# Review of a minibinder against an ASCH domain-containing protein

Target, an ASCH domain-containing protein: MNQKELIPNPEDRIMCVKVGKVKRENLYEMTRKYWKVDIIRARRATHVLAIVNGIVEEVYNPVDWKYTEDPKHIGRCEFLGVEDEHTTYIGKDVSAFYGKSQNPVKYINM

Starting binder: DDDKRELRRILKYLERAHRRFLRRLRRLAKGPRKKKVKKAAERFGEYMEAVRQAIKEGRTSPERIARIMKRLIRKMERVLERIAKDDDDDDQ

Backbone model:
């Protein structure tokens, strides 16, 4: 097994979101919305990690979070963000941080 | 205070870069590129509004916005390059 476990930098406030088992086109759109999360806590995140099948596929730096306006997703949140070009997290395994949890969202250092 | 002054300075710089980006983007809006140009303009308008709101609401810092600005400007440049290249490649 050559995939290494995520080792988070202590300064990074990380929000992991499970976006599926297979990478799909438009990964950013799948990662940024529609999450049932505490928006105040979500706004603290410096990094949002898109998790596909336990692996970090992409990392985003959120610019801001808002409540989703679409009536089909009342009470859910979304962010606008940019890809983190300097990240070392892509390819890392986060399965240990989730354990047996069914929650698609996991926070690290926050 | 000093942070608010720095945030205003960063925002003005980013707004100038965004205006330059939109001008360059409009020059690419010929024939098959028009749809991609429209989507890019809308997307970066959303980013600019999100930055303005984060600053207005006091939800960010000069350090975070400076990092975000640098990445947004680089992304603008890459989008311009991609639109110019992809339309040439797909113009068969």
């Amino acid at each position: 097994m050559n995939q290494k476990e995520l080792i988070p930098n202590p300064e990074d406030r990380i929000m992991c979101v499970k976006v599926g088992k297979v990478k799909r086109e438009n990964l950013y759109e799948m990662t940024r919305k529609y999450w049932k999360v505490d928006i105040i806590r979500a706004r603290r995140a410096t990094h949002v990690l898109a998790i596909v099948n336990g692996i970090v596929e992409e990392v985003y730096n959120p610019v801001d979070w808002k409540y989703t306006e679409d009536p089909k997703h009342i009470g859910r949140c979304e962010f606008l963000g940019v890809e983190d070009e300097h990240t070392t997290y892509i390819g890392k395994d986060v399965s240990a941080f989730y354990g047996k949890s069914q929650n698609p969202v996991k926070y690290i250092n926050m | 205070d000093d942070d608010k002054r720095e945030l205003r300075r960063i925002l003005k710089y980013l707004e100038r870069a965004h205006r330059r980006f939109l001008r360059r983007l409009r020059r690419l809006a010929k024939g098959p590129r028009k749809k991609k140009v429209k989507k890019a303009a809308e997307r970066f308008g959303e980013y600019m509004e999100a930055v303005r709101q984060a600053i207005k609401e006091g939800r960010t810092s000069p350090e975070r916005i400076a990092r975000i600005m640098k990445r947004l400007i680089r992304k603008m440049e890459r989008v311009l390059e991609r639109i110019a290249k992809d339309d040439d490649d797909d113009d068969q």

None of these binders was made or assayed; their structures and binding outcomes are all predictions.

1. Ile68→Val, in the binder's third helix, came out level with the starting design in the prediction and was not kept. Both side chains rested against target Val63, suggesting that isoleucine's extra carbon added little there.

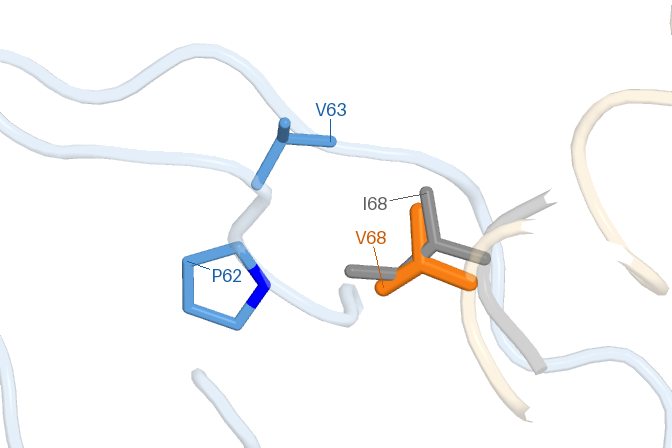
Ile68→Val near target Pro62 and Val63, with the old side chain in gray, the new one in orange and target residues in blue. Only one of the repeated predictions is pictured each time, with dashes for its possible hydrogen bonds; the text goes by what most predictions agree on, which may be fewer bonds.

2. Lys75→Trp, also in helix 3, came out ahead in the prediction and became the running best. Lysine had only grazed target Val82, whereas tryptophan packed against it, plausibly covering the nonpolar valine with its broad ring. Other contacts shifted too: binder Arg43 met target Tyr28, and binder Arg64 moved away from the like charge of target Arg13.

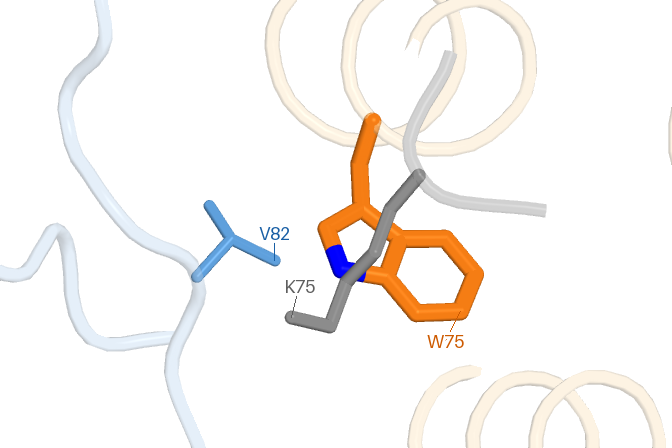
Lys75→Trp beside target Val82.

3. Arg59→Ser, in a binder loop, fell far behind the running best in the prediction and was dropped. Arginine had formed a salt bridge with target Asp64 and lain against target Arg43 despite their shared charge. The variant could not be placed reliably on the target, perhaps because a short, neutral serine could replace neither interaction.

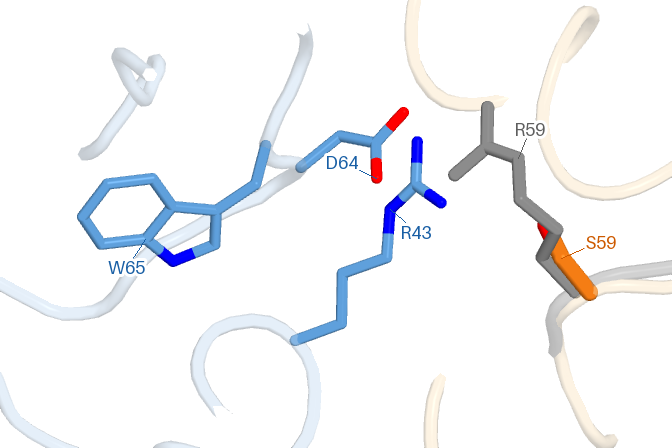
Arg59→Ser, overlaid on the earlier design's pose, with target Arg43, Asp64 and Trp65.

4. With Leu72→Phe in helix 3, the design came out far behind in the prediction, so leucine stayed. It had only brushed target Val63 and Val82, yet its replacement left the binding arrangement uncertain. The rigid ring may have crowded the interface or the binder's own helices, though the contacts did not establish a cause.

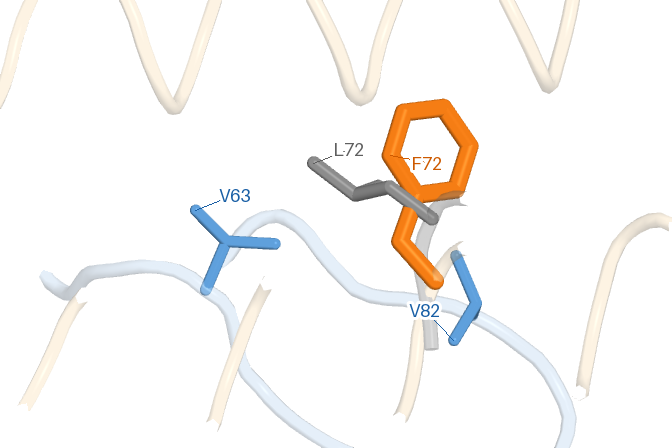
Leu72→Phe with target Val63 and Val82.

5. Glu46→Gln, in helix 2, made no appreciable difference to the prediction and was set aside. Either residue made only glancing contact with target Leu80, so the charge here appeared to matter little.

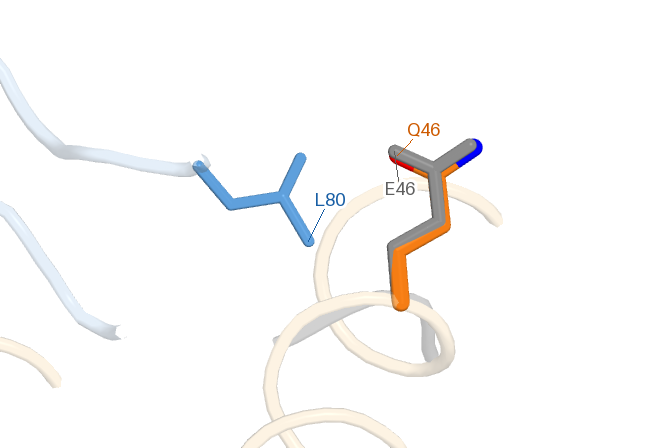
Glu46→Gln near target Leu80.

6. Arg59→Lys put the variant far behind in the prediction and was rejected. Although the positive charge remained, no dependable placement emerged. Charge alone thus seemed insufficient to reproduce arginine's pairing with target Asp64 and its packing against target Arg43.

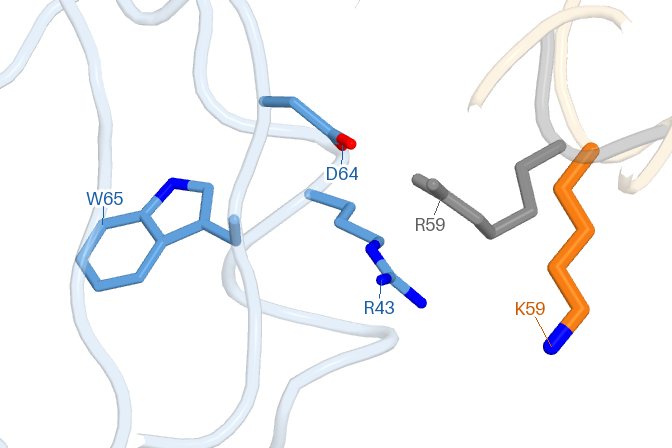
Arg59→Lys, superimposed on the earlier design's pose, with target Arg43, Asp64 and Trp65.

7. The prediction for Arg74→Trp, in helix 3, was about even with the running best, which stood. A faint contact with target His86 gave way to packing against target Glu85, while binder Arg78 lost its hydrogen bond to the backbone of target Glu83. Gains and losses may have cancelled.

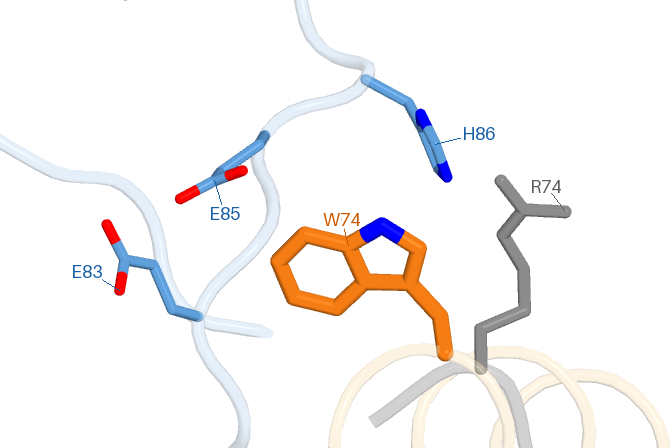
Arg74→Trp with target Glu83, Glu85 and His86.

8. Arg67→Phe, in helix 3, moved the design ahead in the prediction and joined Trp75 in the running best. Arginine had found no steady partner, but the ring settled against target Thr46 and Asn61, probably turning an idle position into useful packing surface. Binder Arg64 also exchanged its hydrogen bond to the target backbone at Arg43 for bonds at Ala45 and Pro62.

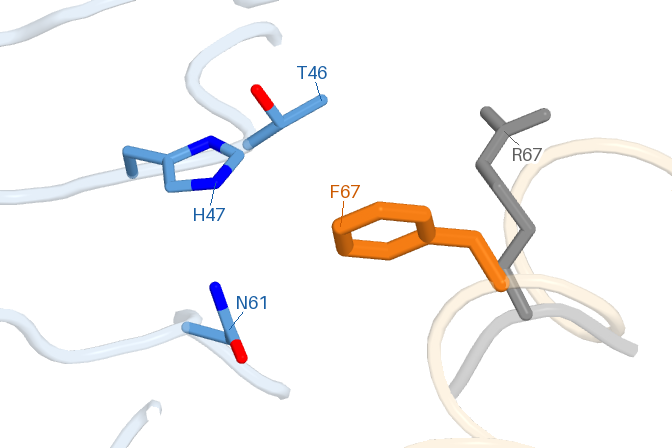
Arg67→Phe with target Thr46, His47 and Asn61.

9. Arg43→His, in the binder's second helix, came out behind in the prediction and was not kept. Arginine had hydrogen-bonded to the backbone of target Gly81, whereas the shorter histidine held no steady contact. That loss may explain the result, together with lost packing of binder Phe67 on target Thr46 and binder Arg78 on target Glu85.

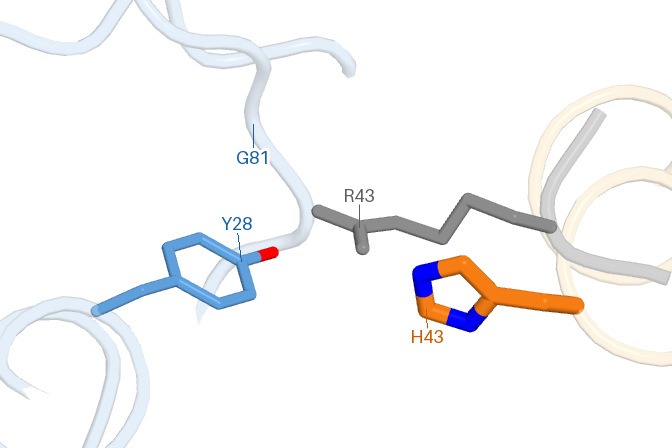
Binder Arg43→His near target Tyr28 and Gly81.

10. Arg59→Lys, now in the design carrying Phe67, again landed far behind in the prediction and was discarded. This time the contacts could be read: lysine stayed near the positive charge of target Arg43 but neither packed against it nor bridged to target Asp64. Arginine's longer reach and flat guanidinium group probably allowed the interactions that offset this repulsion.

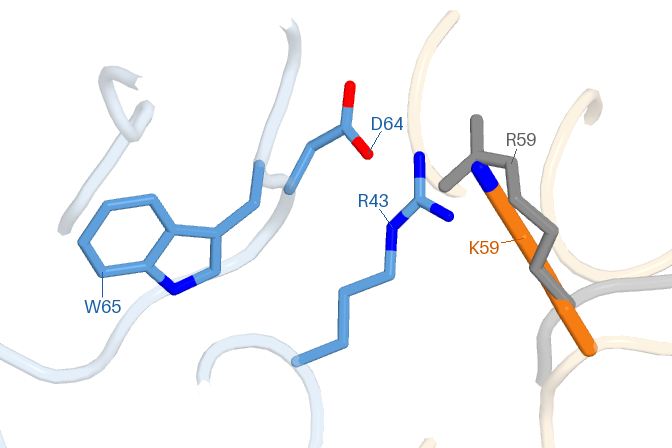
Arg59→Lys with target Arg43, Asp64 and Trp65.

11. Tyr47→Leu, in helix 2, came out ahead in the prediction and was carried forward. Leucine kept the packing against target Val63, Leu80, Gly81 and Val82 while giving up tyrosine's hydrogen bond to the Gly81 backbone. Meanwhile, binder Arg43 and Arg71 gained salt bridges to target Glu83 and Asp84, respectively, and binder Trp75 hydrogen-bonded to Glu83. A smaller side chain on this nonpolar patch may have let its neighbours settle more favourably.

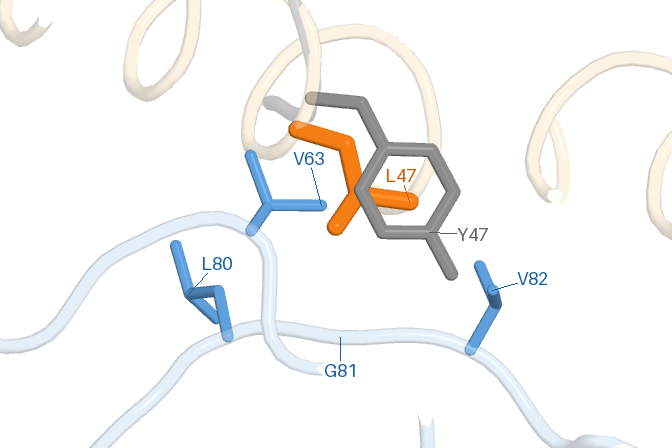
Tyr47→Leu with target Val63, Leu80, Gly81 and Val82.

12. Binder Arg43→His, repeated with Leu47 present, finished level in the prediction, and arginine was retained. Histidine now preserved the packing on target Tyr28 and the hydrogen bond to the target Gly81 backbone, although target Glu83 lost its links to binder positions 43 and 75. Set beside variant 9, this suggested that reaching Gly81 mattered more than the salt bridge.

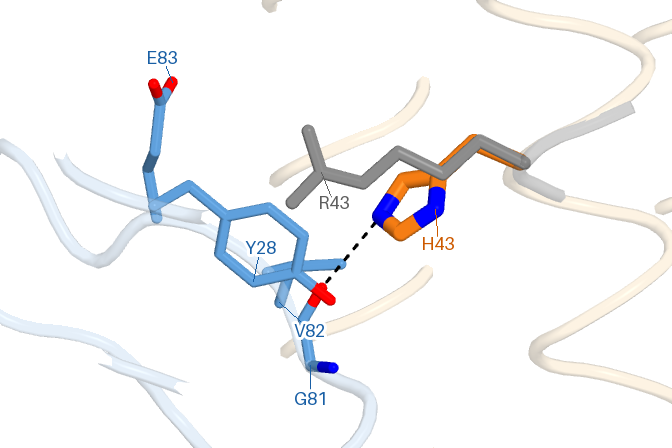
Binder Arg43→His with target Tyr28, Gly81, Val82 and Glu83.

13. Arg71→Leu, in helix 3, left the design behind the running best in the prediction and was dropped. Leucine still lay against target Asn61 but could supply neither the hydrogen bond to it nor the salt bridge to target Asp84. Those polar losses were the likely cost, though binder Phe67 also slipped off Asn61 and binder Arg82 lost its bridge to target Glu85.

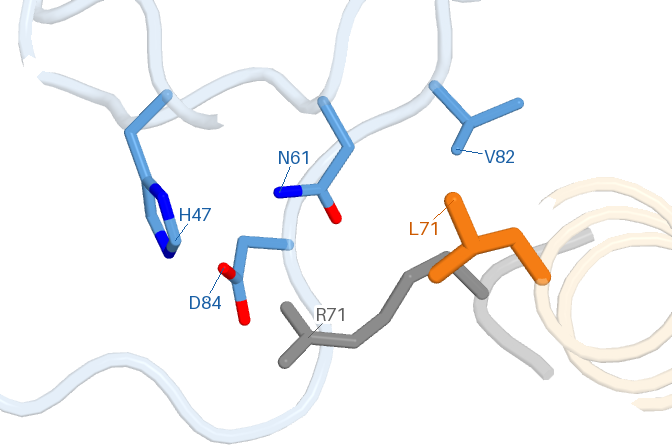
Arg71→Leu with target His47, Asn61, Val82 and Asp84.

14. Glu42→Lys, in helix 2, left the prediction essentially unchanged and was not adopted. Neither residue engaged the target steadily, which probably explains why even a charge reversal was tolerated.

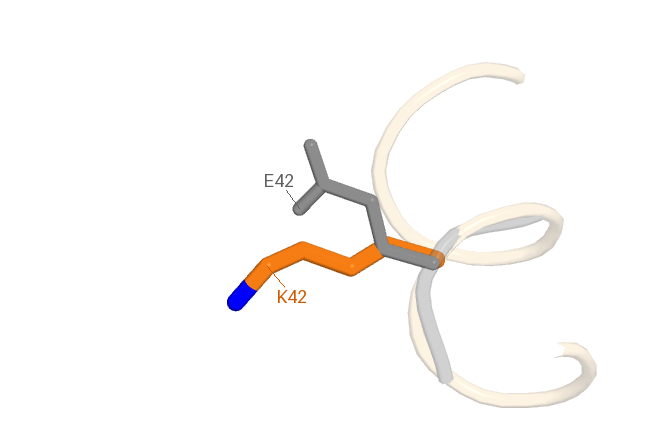
Glu42→Lys, with no target residue near enough to be drawn.

15. Ile68→Val, tried on the current running best, once more came out even in the prediction, and isoleucine stayed. Contact with target Val63 persisted, so either branched, nonpolar side chain seemed adequate.

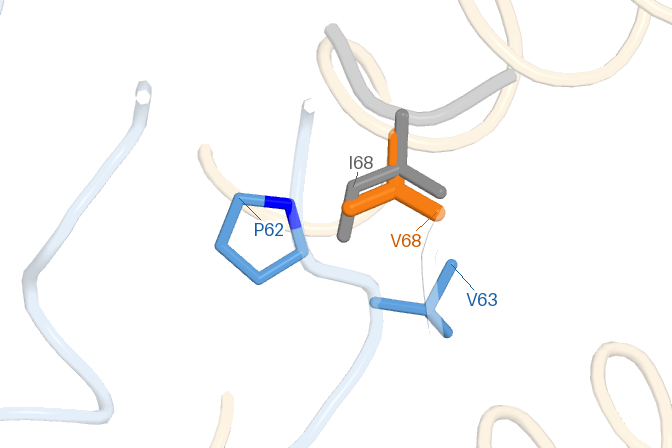
Ile68→Val beside target Pro62 and Val63.

16. For Arg78→Tyr, in helix 3, the prediction was roughly a tie, leaving the running best in place. Tyrosine kept the packing against target Glu85, which lost its salt bridges to binder positions 78 and 82, while binder Arg74 came to rest on target His86. Either those bridges contributed little or the new packing compensated.

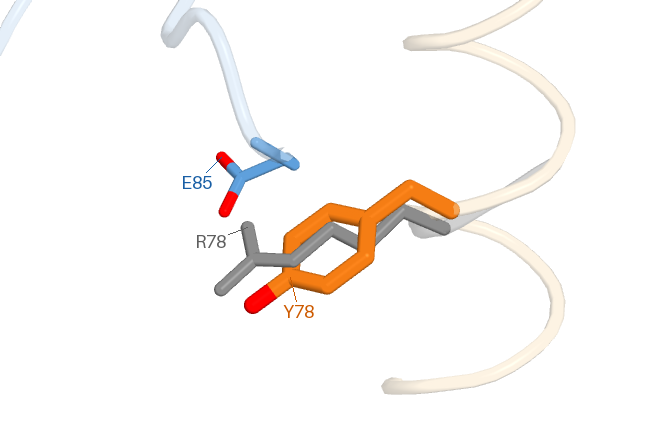
Arg78→Tyr next to target Glu85.

17. Ala50→Gly, in helix 2, came out neither ahead nor behind in the prediction and was not kept. Both residues merely skimmed target Val63, Asp64 and Leu80, so the alanine methyl group apparently bore little of the interface.

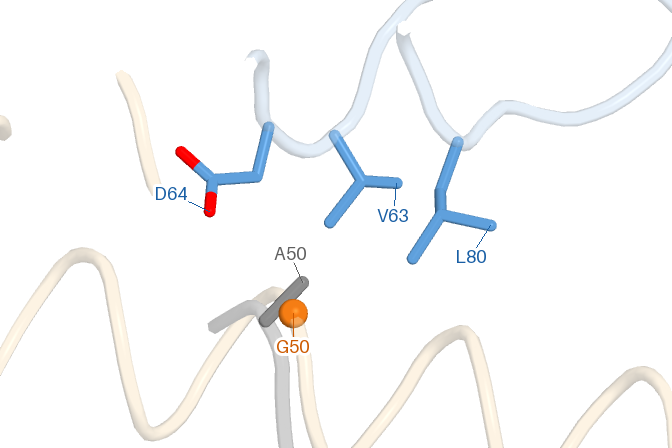
Ala50→Gly near target Val63, Asp64 and Leu80.

18. Arg71→Ile fell behind in the prediction and was rejected. Like leucine, isoleucine packed against target Asn61 without the hydrogen bond or the bridge to target Asp84, and binder Phe67 again lost contact with Asn61. The agreement between these variants suggested that nonpolar packing alone was not enough here.

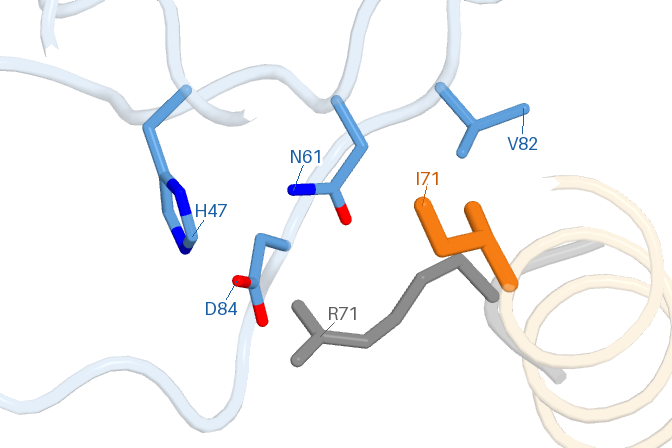
Arg71→Ile with target His47, Asn61, Val82 and Asp84.

19. Leu72→Met drew level with the running best in the prediction and was not adopted. Leucine had packed against target Val82, while methionine leaned on target Val63 instead. A flexible chain may fit where the ring of variant 4 did not, although that change was made in an earlier design.

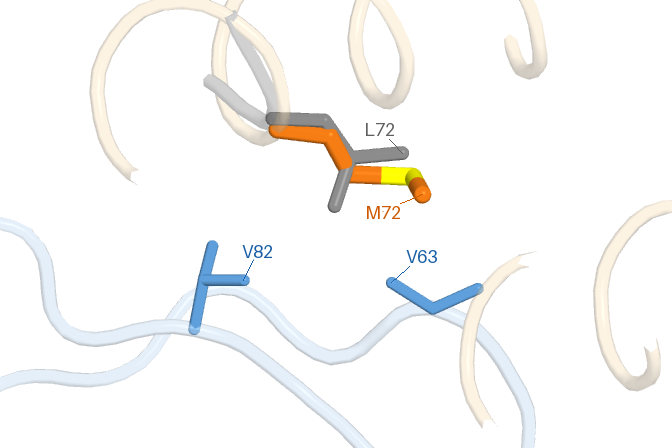
Leu72→Met with target Val63 and Val82.

The best design overall combined Tyr47→Leu, Arg67→Phe and Lys75→Trp. It came out far ahead of the start in the prediction, with a confidently modelled interface.

Its sequence: DDDKRELRRILKYLERAHRRFLRRLRRLAKGPRKKKVKKAAERFGELMEAVRQAIKEGRTSPERIAFIMKRLIRWMERVLERIAKDDDDDDQ

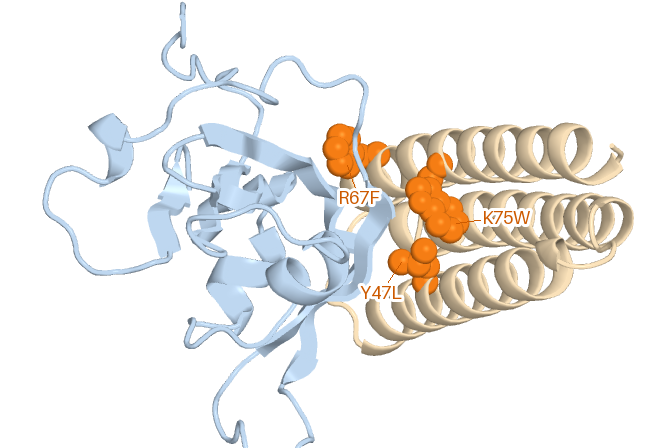
The whole final complex, with the target in pale blue, the binder in pale orange and side chains that differ from the start as orange spheres.

The predictions favoured a binder that covered the target's strand residues Val63, Leu80, Gly81 and Val82 with nonpolar side chains. Leucine was preferred to tyrosine at binder position 47, supported by isoleucine or valine at 68 and leucine or methionine at 72. Aromatic rings helped where they gave underused positions something to pack against, with binder Trp75 on target Val82 and binder Phe67 on target Thr46 and Asn61. Rings at binder positions 74 and 78, facing target Glu85, brought no predicted gain.

Around that patch, the predictions favoured arginine at binder position 59, paired with target Asp64, and at 71, reaching target Asn61 and Asp84. Binder position 43 appeared to need a hydrogen bond to the target Gly81 backbone, which arginine supplied more dependably than histidine. Binder positions 42, 46 and 50 tolerated the changes tried. The changes to avoid were aliphatic replacements at binder position 71 and, above all, phenylalanine at 72 or the loss of Arg59, even to lysine.